# Mutating a minibinder against a DUF433 domain-containing protein

Target sequence: MVYQHIISTPGILGGKPCIKGTRISVELILETVANGASVADIVREFPQLSTDAVQEAVRYAINALRSERIIDVDIAA

Starting binder sequence: GKSAEELIDEWVREGKRAAREAGAGDQRLVELMLRQVYDDALSEAPQAKSAAELKEAFIELLEAVFRPEVFEVLRRHFRAQ

The two are predicted to dock like this:
Amino acid sequence: MVYQHIISTPGILGGKPCIKGTRISVELILETVANGASVADIVREFPQLSTDAVQEAVRYAINALRSERIIDVDIAA
Amino acid sequence: GKSAEELIDEWVREGKRAAREAGAGDQRLVELMLRQVYDDALSEAPQAKSAAELKEAFIELLEAVFRPEVFEVLRRHFRAQ
């Protein structure tokens, strides 16, 4: 999959996927969604992002889930 | 010296207060942003030998995630400390 807005760069957040030209990670975008933010809220808070870039970040996570098995995780005591 | 957890908690508390003054009213979002910047600072300044050096990296990286008007208030706040 070729992404228009997402790149991983060594030396930026340890290589985490980020929006091109920014230090805003896909992870941060997803955490804001999990916290209840709409796409409009995110673009208002991060004006360097387009709606398309935010939506691509969500699709990036979907594609990552499709290539990964879900493993039950035991909580260590 | 302060533990890393104590340091980020202090910076989050201070940053949330300052950001609210600048009109960034979503305090949970501000906290997420500040913690991400702290993590970025840790990865960008592995040579930092003191809390002061880490704080400088943190301040410089605030601009990457905060709007200019919020960033300017945060920068002034943290540099006044």

All structures and binding effects here come from computation, not measurement.

## Leu32→Asn + Arg67→Glu

True or false: with Leu32→Asn + Arg67→Glu, the binder loses ground against the starting design.

Prediction: True, it binds far less well. Binder Leu32, in helix 2, packs against target Glu31 and Asn35, while loop residue Arg67 forms a salt bridge with target Glu45. The mutant has no reliable docked position. Lost packing, charge repulsion or both could be responsible.

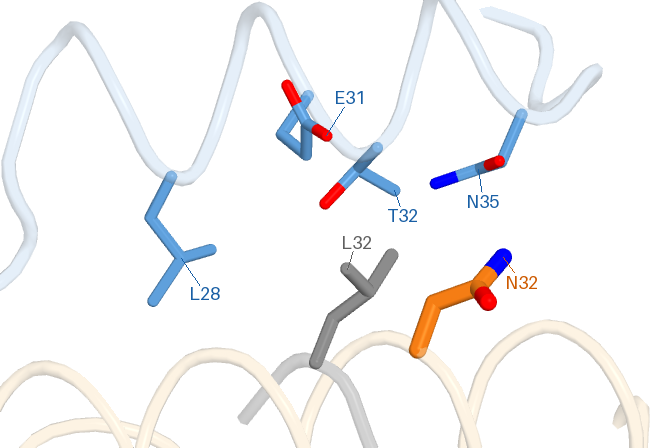
Leu32→Asn near target Leu28, Glu31, Thr32 and Asn35, with the old side chain gray, the new one orange and target residues blue. The close-ups each come from a single predicted structure, whose polar contacts are dashed; the text goes by what most predictions agree on, which may be fewer bonds.

## Gln36→Asn

Can you tell whether Gln36→Asn damages the interface?

Prediction: No, it likely benefits binding, and becomes the running best. Both helix 2 amides hydrogen-bond to target Ser25 and pack against Leu28. The shorter one may seat the helix better, since binder Asp40 and Ser43 gain hydrogen bonds to the backbone of target Leu13 and Gly14, respectively.

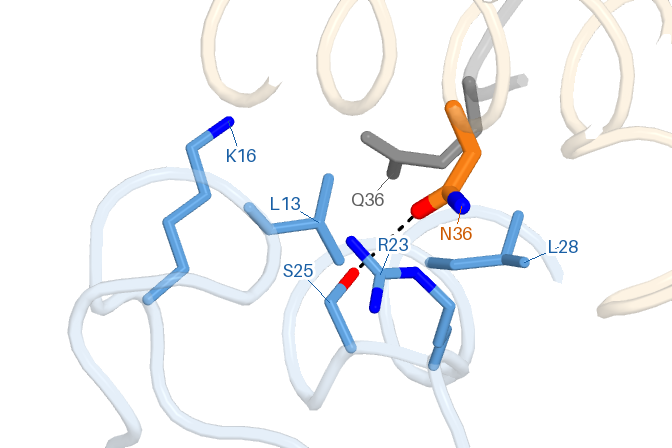
Gln36→Asn with target Leu13, Lys16, Arg23, Ser25 and Leu28.

## Leu61→Ile

Is Leu61→Ile bad news for binding?

Prediction: Yes, binding suffers. Either side chain rests against target Arg23 from helix 3, and binder Asp40 even gains packing there, so the contacts do not explain the decline. Leucine stays.

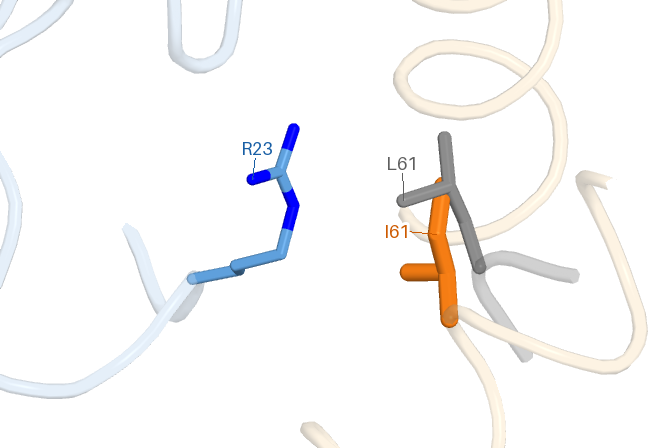
Leu61→Ile beside target Arg23.

## Ser43→Phe

True or false: with Ser43→Phe, the binder no longer matches the running best.

Prediction: True, it binds less well. Binder Ser43, in helix 2, hydrogen-bonds to the backbone of target Leu13 and Gly14. Phenylalanine only packs against them, and binder Asp40 loses its backbone bond too. This loop seems to prefer a small polar partner, so serine remains.

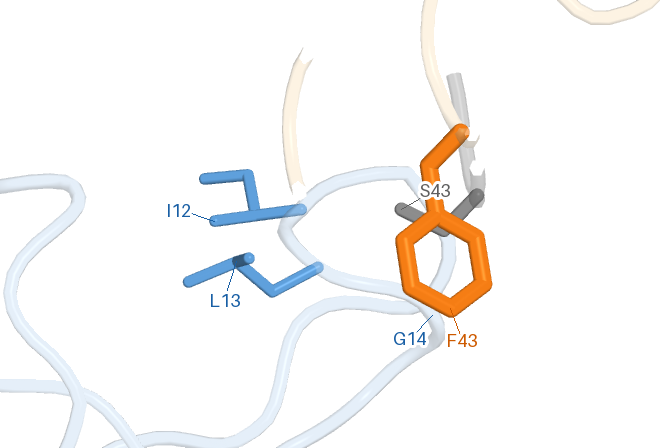
Ser43→Phe with target Ile12, Leu13 and Gly14.

## Met33→Tyr

Would you say Met33→Tyr harms the interface?

Prediction: Yes, binding likely suffers, and methionine is kept. From helix 2, both residues touch target Glu45 and Phe46, and tyrosine also reaches Leu28. The added contact does not pay, perhaps because a rigid ring fits less easily than a flexible chain.

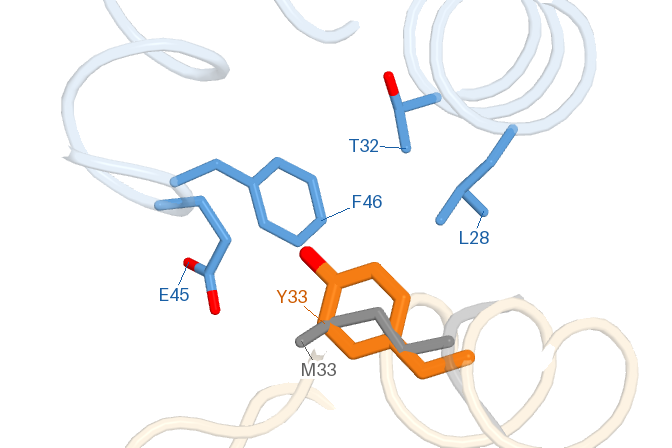
Met33→Tyr among target Leu28, Thr32, Glu45 and Phe46.

## Leu29→Gly

Does Leu29→Gly spell trouble for binding?

Prediction: Yes, binding falls sharply, so leucine stays. Binder Leu29, early in helix 2, lies against target Thr32 and Glu45. Glycine only grazes target Asn35, which binder Leu32 stops packing against. Removing the side chain probably leaves a gap and may loosen the helix.

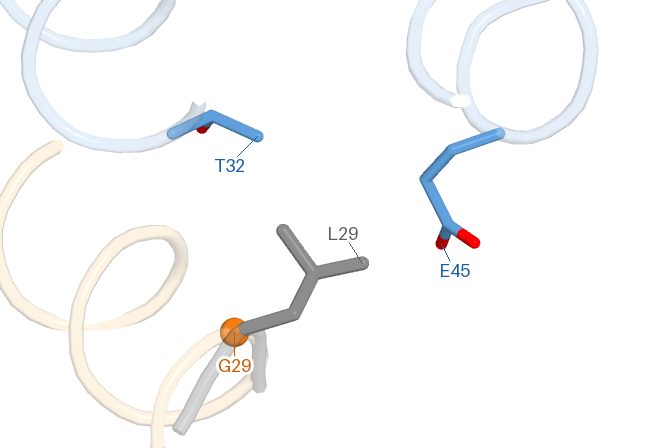
Leu29→Gly beside target Thr32 and Glu45.

## Leu32→Arg

True or false: Leu32→Arg leaves the binder weaker than the running best.

Prediction: True, it binds much less well and is set aside. Binder Leu32 covers target Glu31, Thr32 and Asn35, whereas arginine retains only Glu31, without forming a salt bridge. A long, charged chain seems a poor substitute for compact nonpolar packing here.

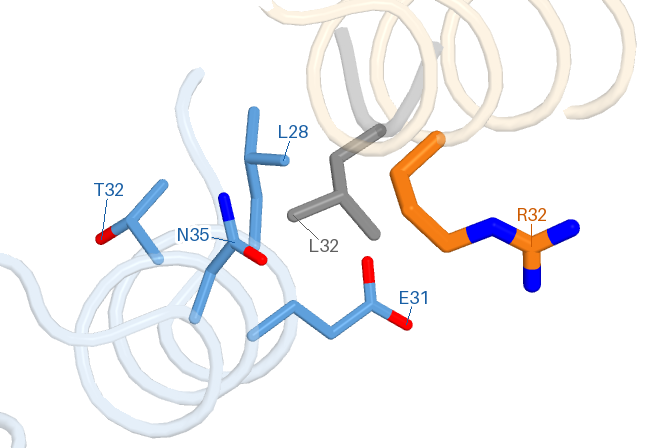
Leu32→Arg with target Leu28, Glu31, Thr32 and Asn35.

## Leu32→Asn + Asp40→Glu

Can you tell whether Leu32→Asn + Asp40→Glu hurts the interface?

Prediction: Yes, binding likely suffers badly, and neither mutation is kept. Binder Asp40, in helix 2, forms a salt bridge with target Arg23 and a hydrogen bond to the Leu13 backbone. Glutamate lengthens that acid, while asparagine makes binder position 32 polar. No dependable complex emerges, and the two effects cannot be separated.

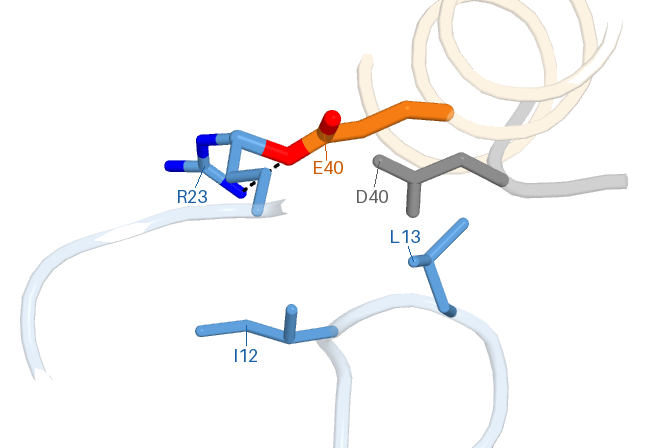
Asp40→Glu with target Ile12, Leu13 and Arg23.

## Asn36→Leu + Asp40→Ile

Is Asn36→Leu + Asp40→Ile bad news for binding?

Prediction: Yes, binding drops steeply, with no convincing placement on the target. These nonpolar side chains cannot supply binder Asn36's hydrogen bond to target Ser25 or binder Asp40's polar links to target Leu13 and Arg23. Either loss could matter, and both residues are retained.

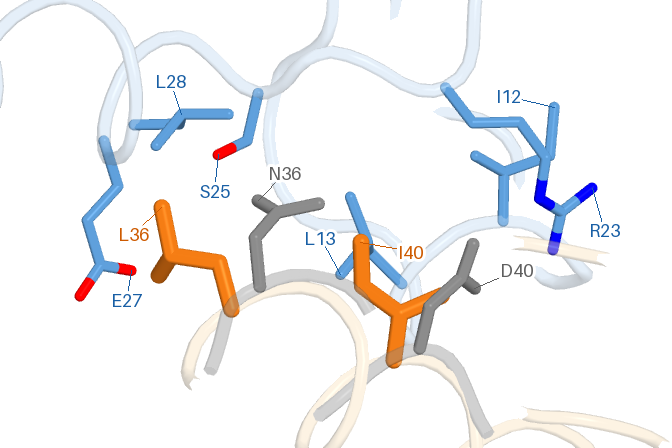
Asn36→Leu + Asp40→Ile laid onto the earlier design's pose, with target Ile12, Leu13, Arg23, Ser25, Glu27 and Leu28.

## Asn36→Asp

True or false: with Asn36→Asp, the binder falls behind the running best.

Prediction: True, it binds far less well and cannot be docked reliably. Aspartate has nearly the same shape as asparagine but is charged and lacks the amide's hydrogen-bond donor. The site by target Ser25 and Leu28 apparently favors the neutral amide, which stays.

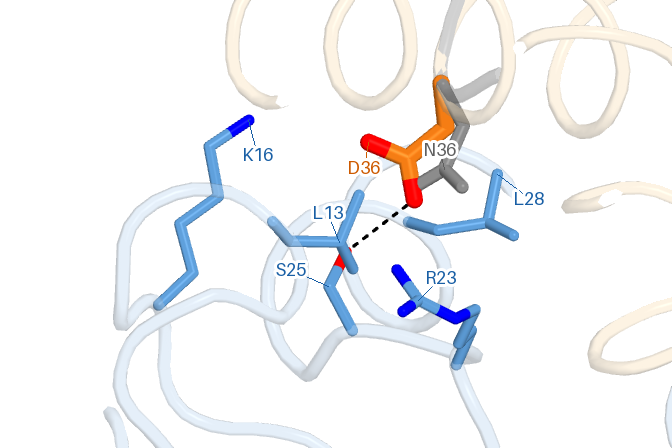
Asn36→Asp with target Leu13, Lys16, Arg23, Ser25 and Leu28.

## Val65→Ile

Would you expect Val65→Ile to damage the interface?

Prediction: Yes, binding likely weakens, so valine remains. Binder Val65, in helix 3, only brushes target Arg23, Ile24, Leu28 and Phe46. Isoleucine packs against Ile24, but binder Ser43 loses its hydrogen bond to the backbone of target Gly14. The extra bulk may shift the binder.

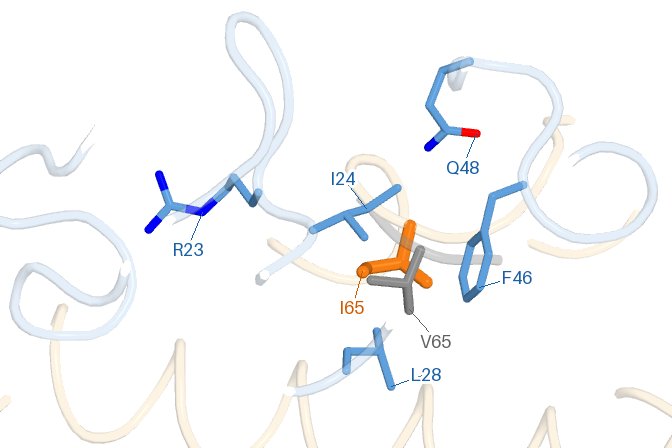
Val65→Ile among target Arg23, Ile24, Leu28, Phe46 and Gln48.

## Leu32→Pro

Does Leu32→Pro spell trouble for binding?

Prediction: No, good news: binding rises, making this the running best. Proline trades leucine's contacts with target Glu31, Thr32 and Asn35 for packing on Leu28. The backbone of binder Arg28 gains a hydrogen bond to target Asn35, and binder Asp26 meets target Glu45, though it also nears the like-charged Asp41. Proline often disrupts helices, but this close to the start of helix 2 it may help position the preceding loop.

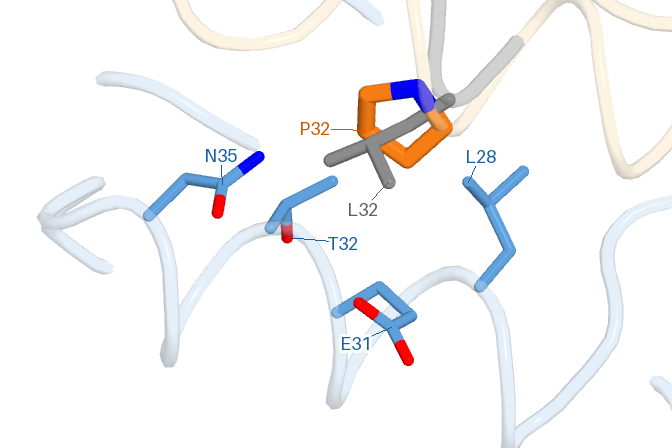
Leu32→Pro with target Leu28, Glu31, Thr32 and Asn35.

## Pro32→Ile

True or false: with Pro32→Ile, the binder no longer holds the target as well as the running best.

Prediction: True, it binds less well, and proline stays. Isoleucine leaves target Leu28 for Glu31 and Asn35, and the new contacts of binder Asp26 and Arg28 disappear. This supports the idea that proline acts through the loop's position.

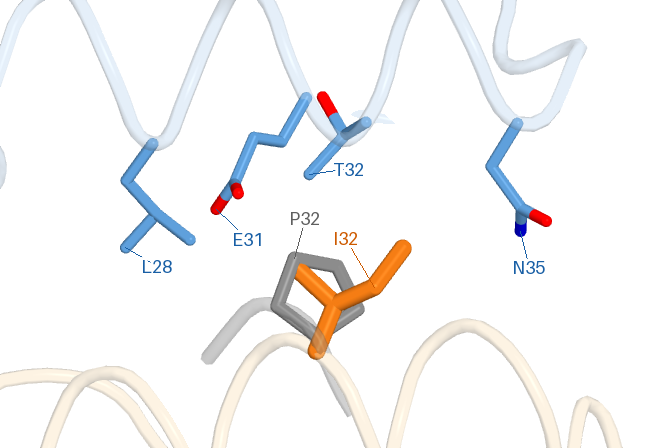
Pro32→Ile with target Leu28, Glu31, Thr32 and Asn35.

## Leu61→Phe

Can you tell whether Leu61→Phe harms the interface?

Prediction: No, binding likely holds about level, and the running best is unchanged. The ring packs against target Arg23, as leucine does. Binder Arg35 gains a salt bridge with target Glu31, while binder Glu44 loses one with target Arg23 and binder Ser43 lets go of target Leu13. These shifts may cancel out.

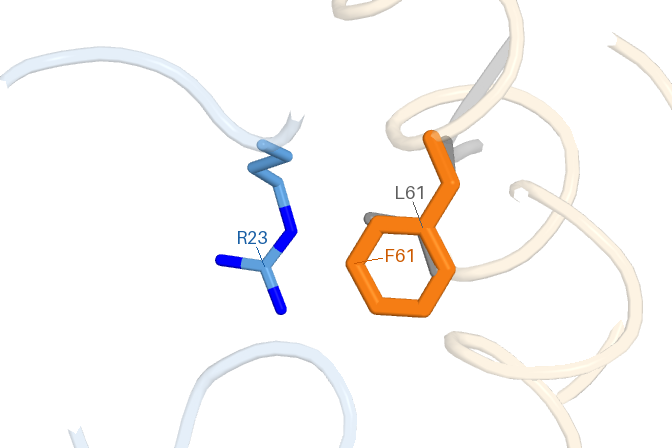
Leu61→Phe beside target Arg23.

## Pro32→Leu + Asp40→Glu

Is Pro32→Leu + Asp40→Glu bad news for binding?

Prediction: Yes, binding suffers greatly, and both mutations are dropped. Leucine returns to target Glu31, Thr32 and Asn35, and binder Arg28 loses a salt bridge with target Asp41. Glutamate still pairs with target Arg23 but misses the Leu13 backbone. Leucine has already ranked below proline; glutamate may add to the cost, but is never tested alone.

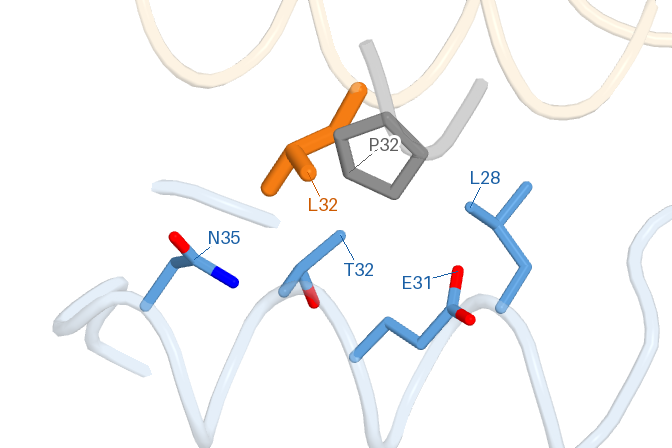
Pro32→Leu with target Leu28, Glu31, Thr32 and Asn35.

## Glu44→Arg

True or false: Glu44→Arg leaves the binder weaker than the running best.

Prediction: False; it binds about as well, though glutamate is kept. In helix 2, a salt bridge with target Arg23 gives way to neighboring positive charges, and binder Ser43 loses contact with target Leu13. The tolerance suggests that this bridge contributes little.

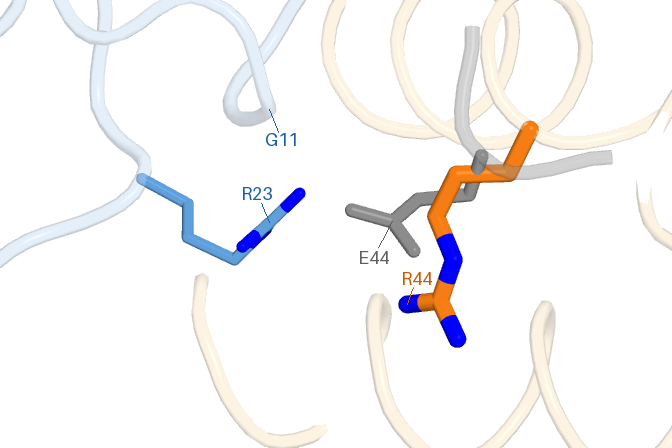
Glu44→Arg with target Gly11 and Arg23.

## Ala19→Leu + Leu61→Phe

Would you say Ala19→Leu + Leu61→Phe damages the interface?

Prediction: No, it likely benefits binding, and both mutations are carried forward. Binder position 19, in helix 1, has no lasting target contact with either residue, and binder Phe61 still rests on target Arg23. Binder Pro32 gains packing on target Thr32, and binder Asp26 leaves the like-charged target Asp41, although some other contacts fade. Since Leu61→Phe alone is about neutral, Leu19 may help indirectly, by itself or with Phe61; the contacts do not show how.

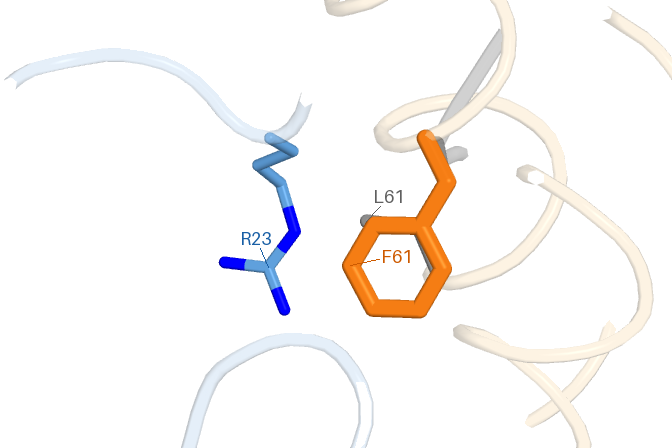
Leu61→Phe beside target Arg23.

## What this target wants from a binder

The best design overall carries Ala19→Leu + Leu32→Pro + Gln36→Asn + Leu61→Phe. It has a confidently modelled interface and is predicted to bind far better than the start.

Final binder sequence: GKSAEELIDEWVREGKRALREAGAGDQRLVEPMLRNVYDDALSEAPQAKSAAELKEAFIEFLEAVFRPEVFEVLRRHFRAQ

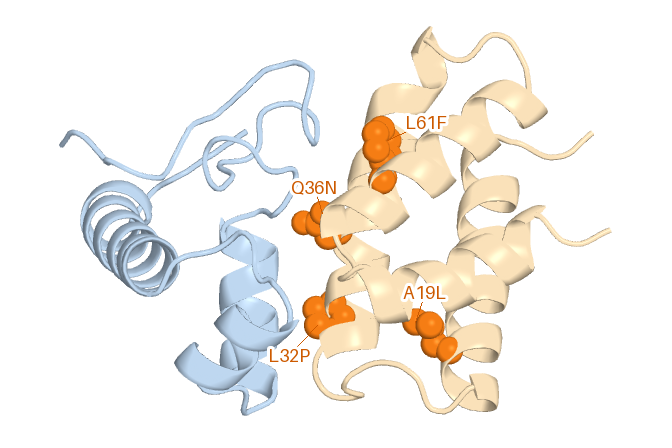
The final complex, with the target pale blue, the binder pale orange and side chains that differ from the start as orange spheres.

The predictions favor an interface carried mainly by binder helix 2. Its first part suits nonpolar side chains that fit the target's helical surface: Leu29 against target Thr32 and Glu45, compact Pro32 against target Glu31 and Thr32, and flexible Met33 against target Phe46.

Further along, they favor short polar side chains facing the target's loops. Binder Asn36 hydrogen-bonds to target Ser25 and the backbone of Arg23 and Ser25. Binder Asp40 links target Arg23 and the Leu13 backbone, though its role is tested only in paired mutations, and binder Ser43 reaches the backbone of target Gly14.

Around this core, binder position 61 accepts leucine or phenylalanine against target Arg23, with phenylalanine coming out ahead when paired with Leu19. Binder Arg28 and Arg67 form modelled salt bridges with target Asp41 and Glu45, respectively, but neither is tested alone. Binder position 44 tolerates either charge.

The predictions argue against glycine at binder position 29, arginine at 32, an acid at 36, aromatic rings at 33 or 43, and isoleucine at 32, 61 or 65. Added bulk often brings a new contact without better predicted binding, so they favor a close fit that preserves the hydrogen bonds to the target's backbone.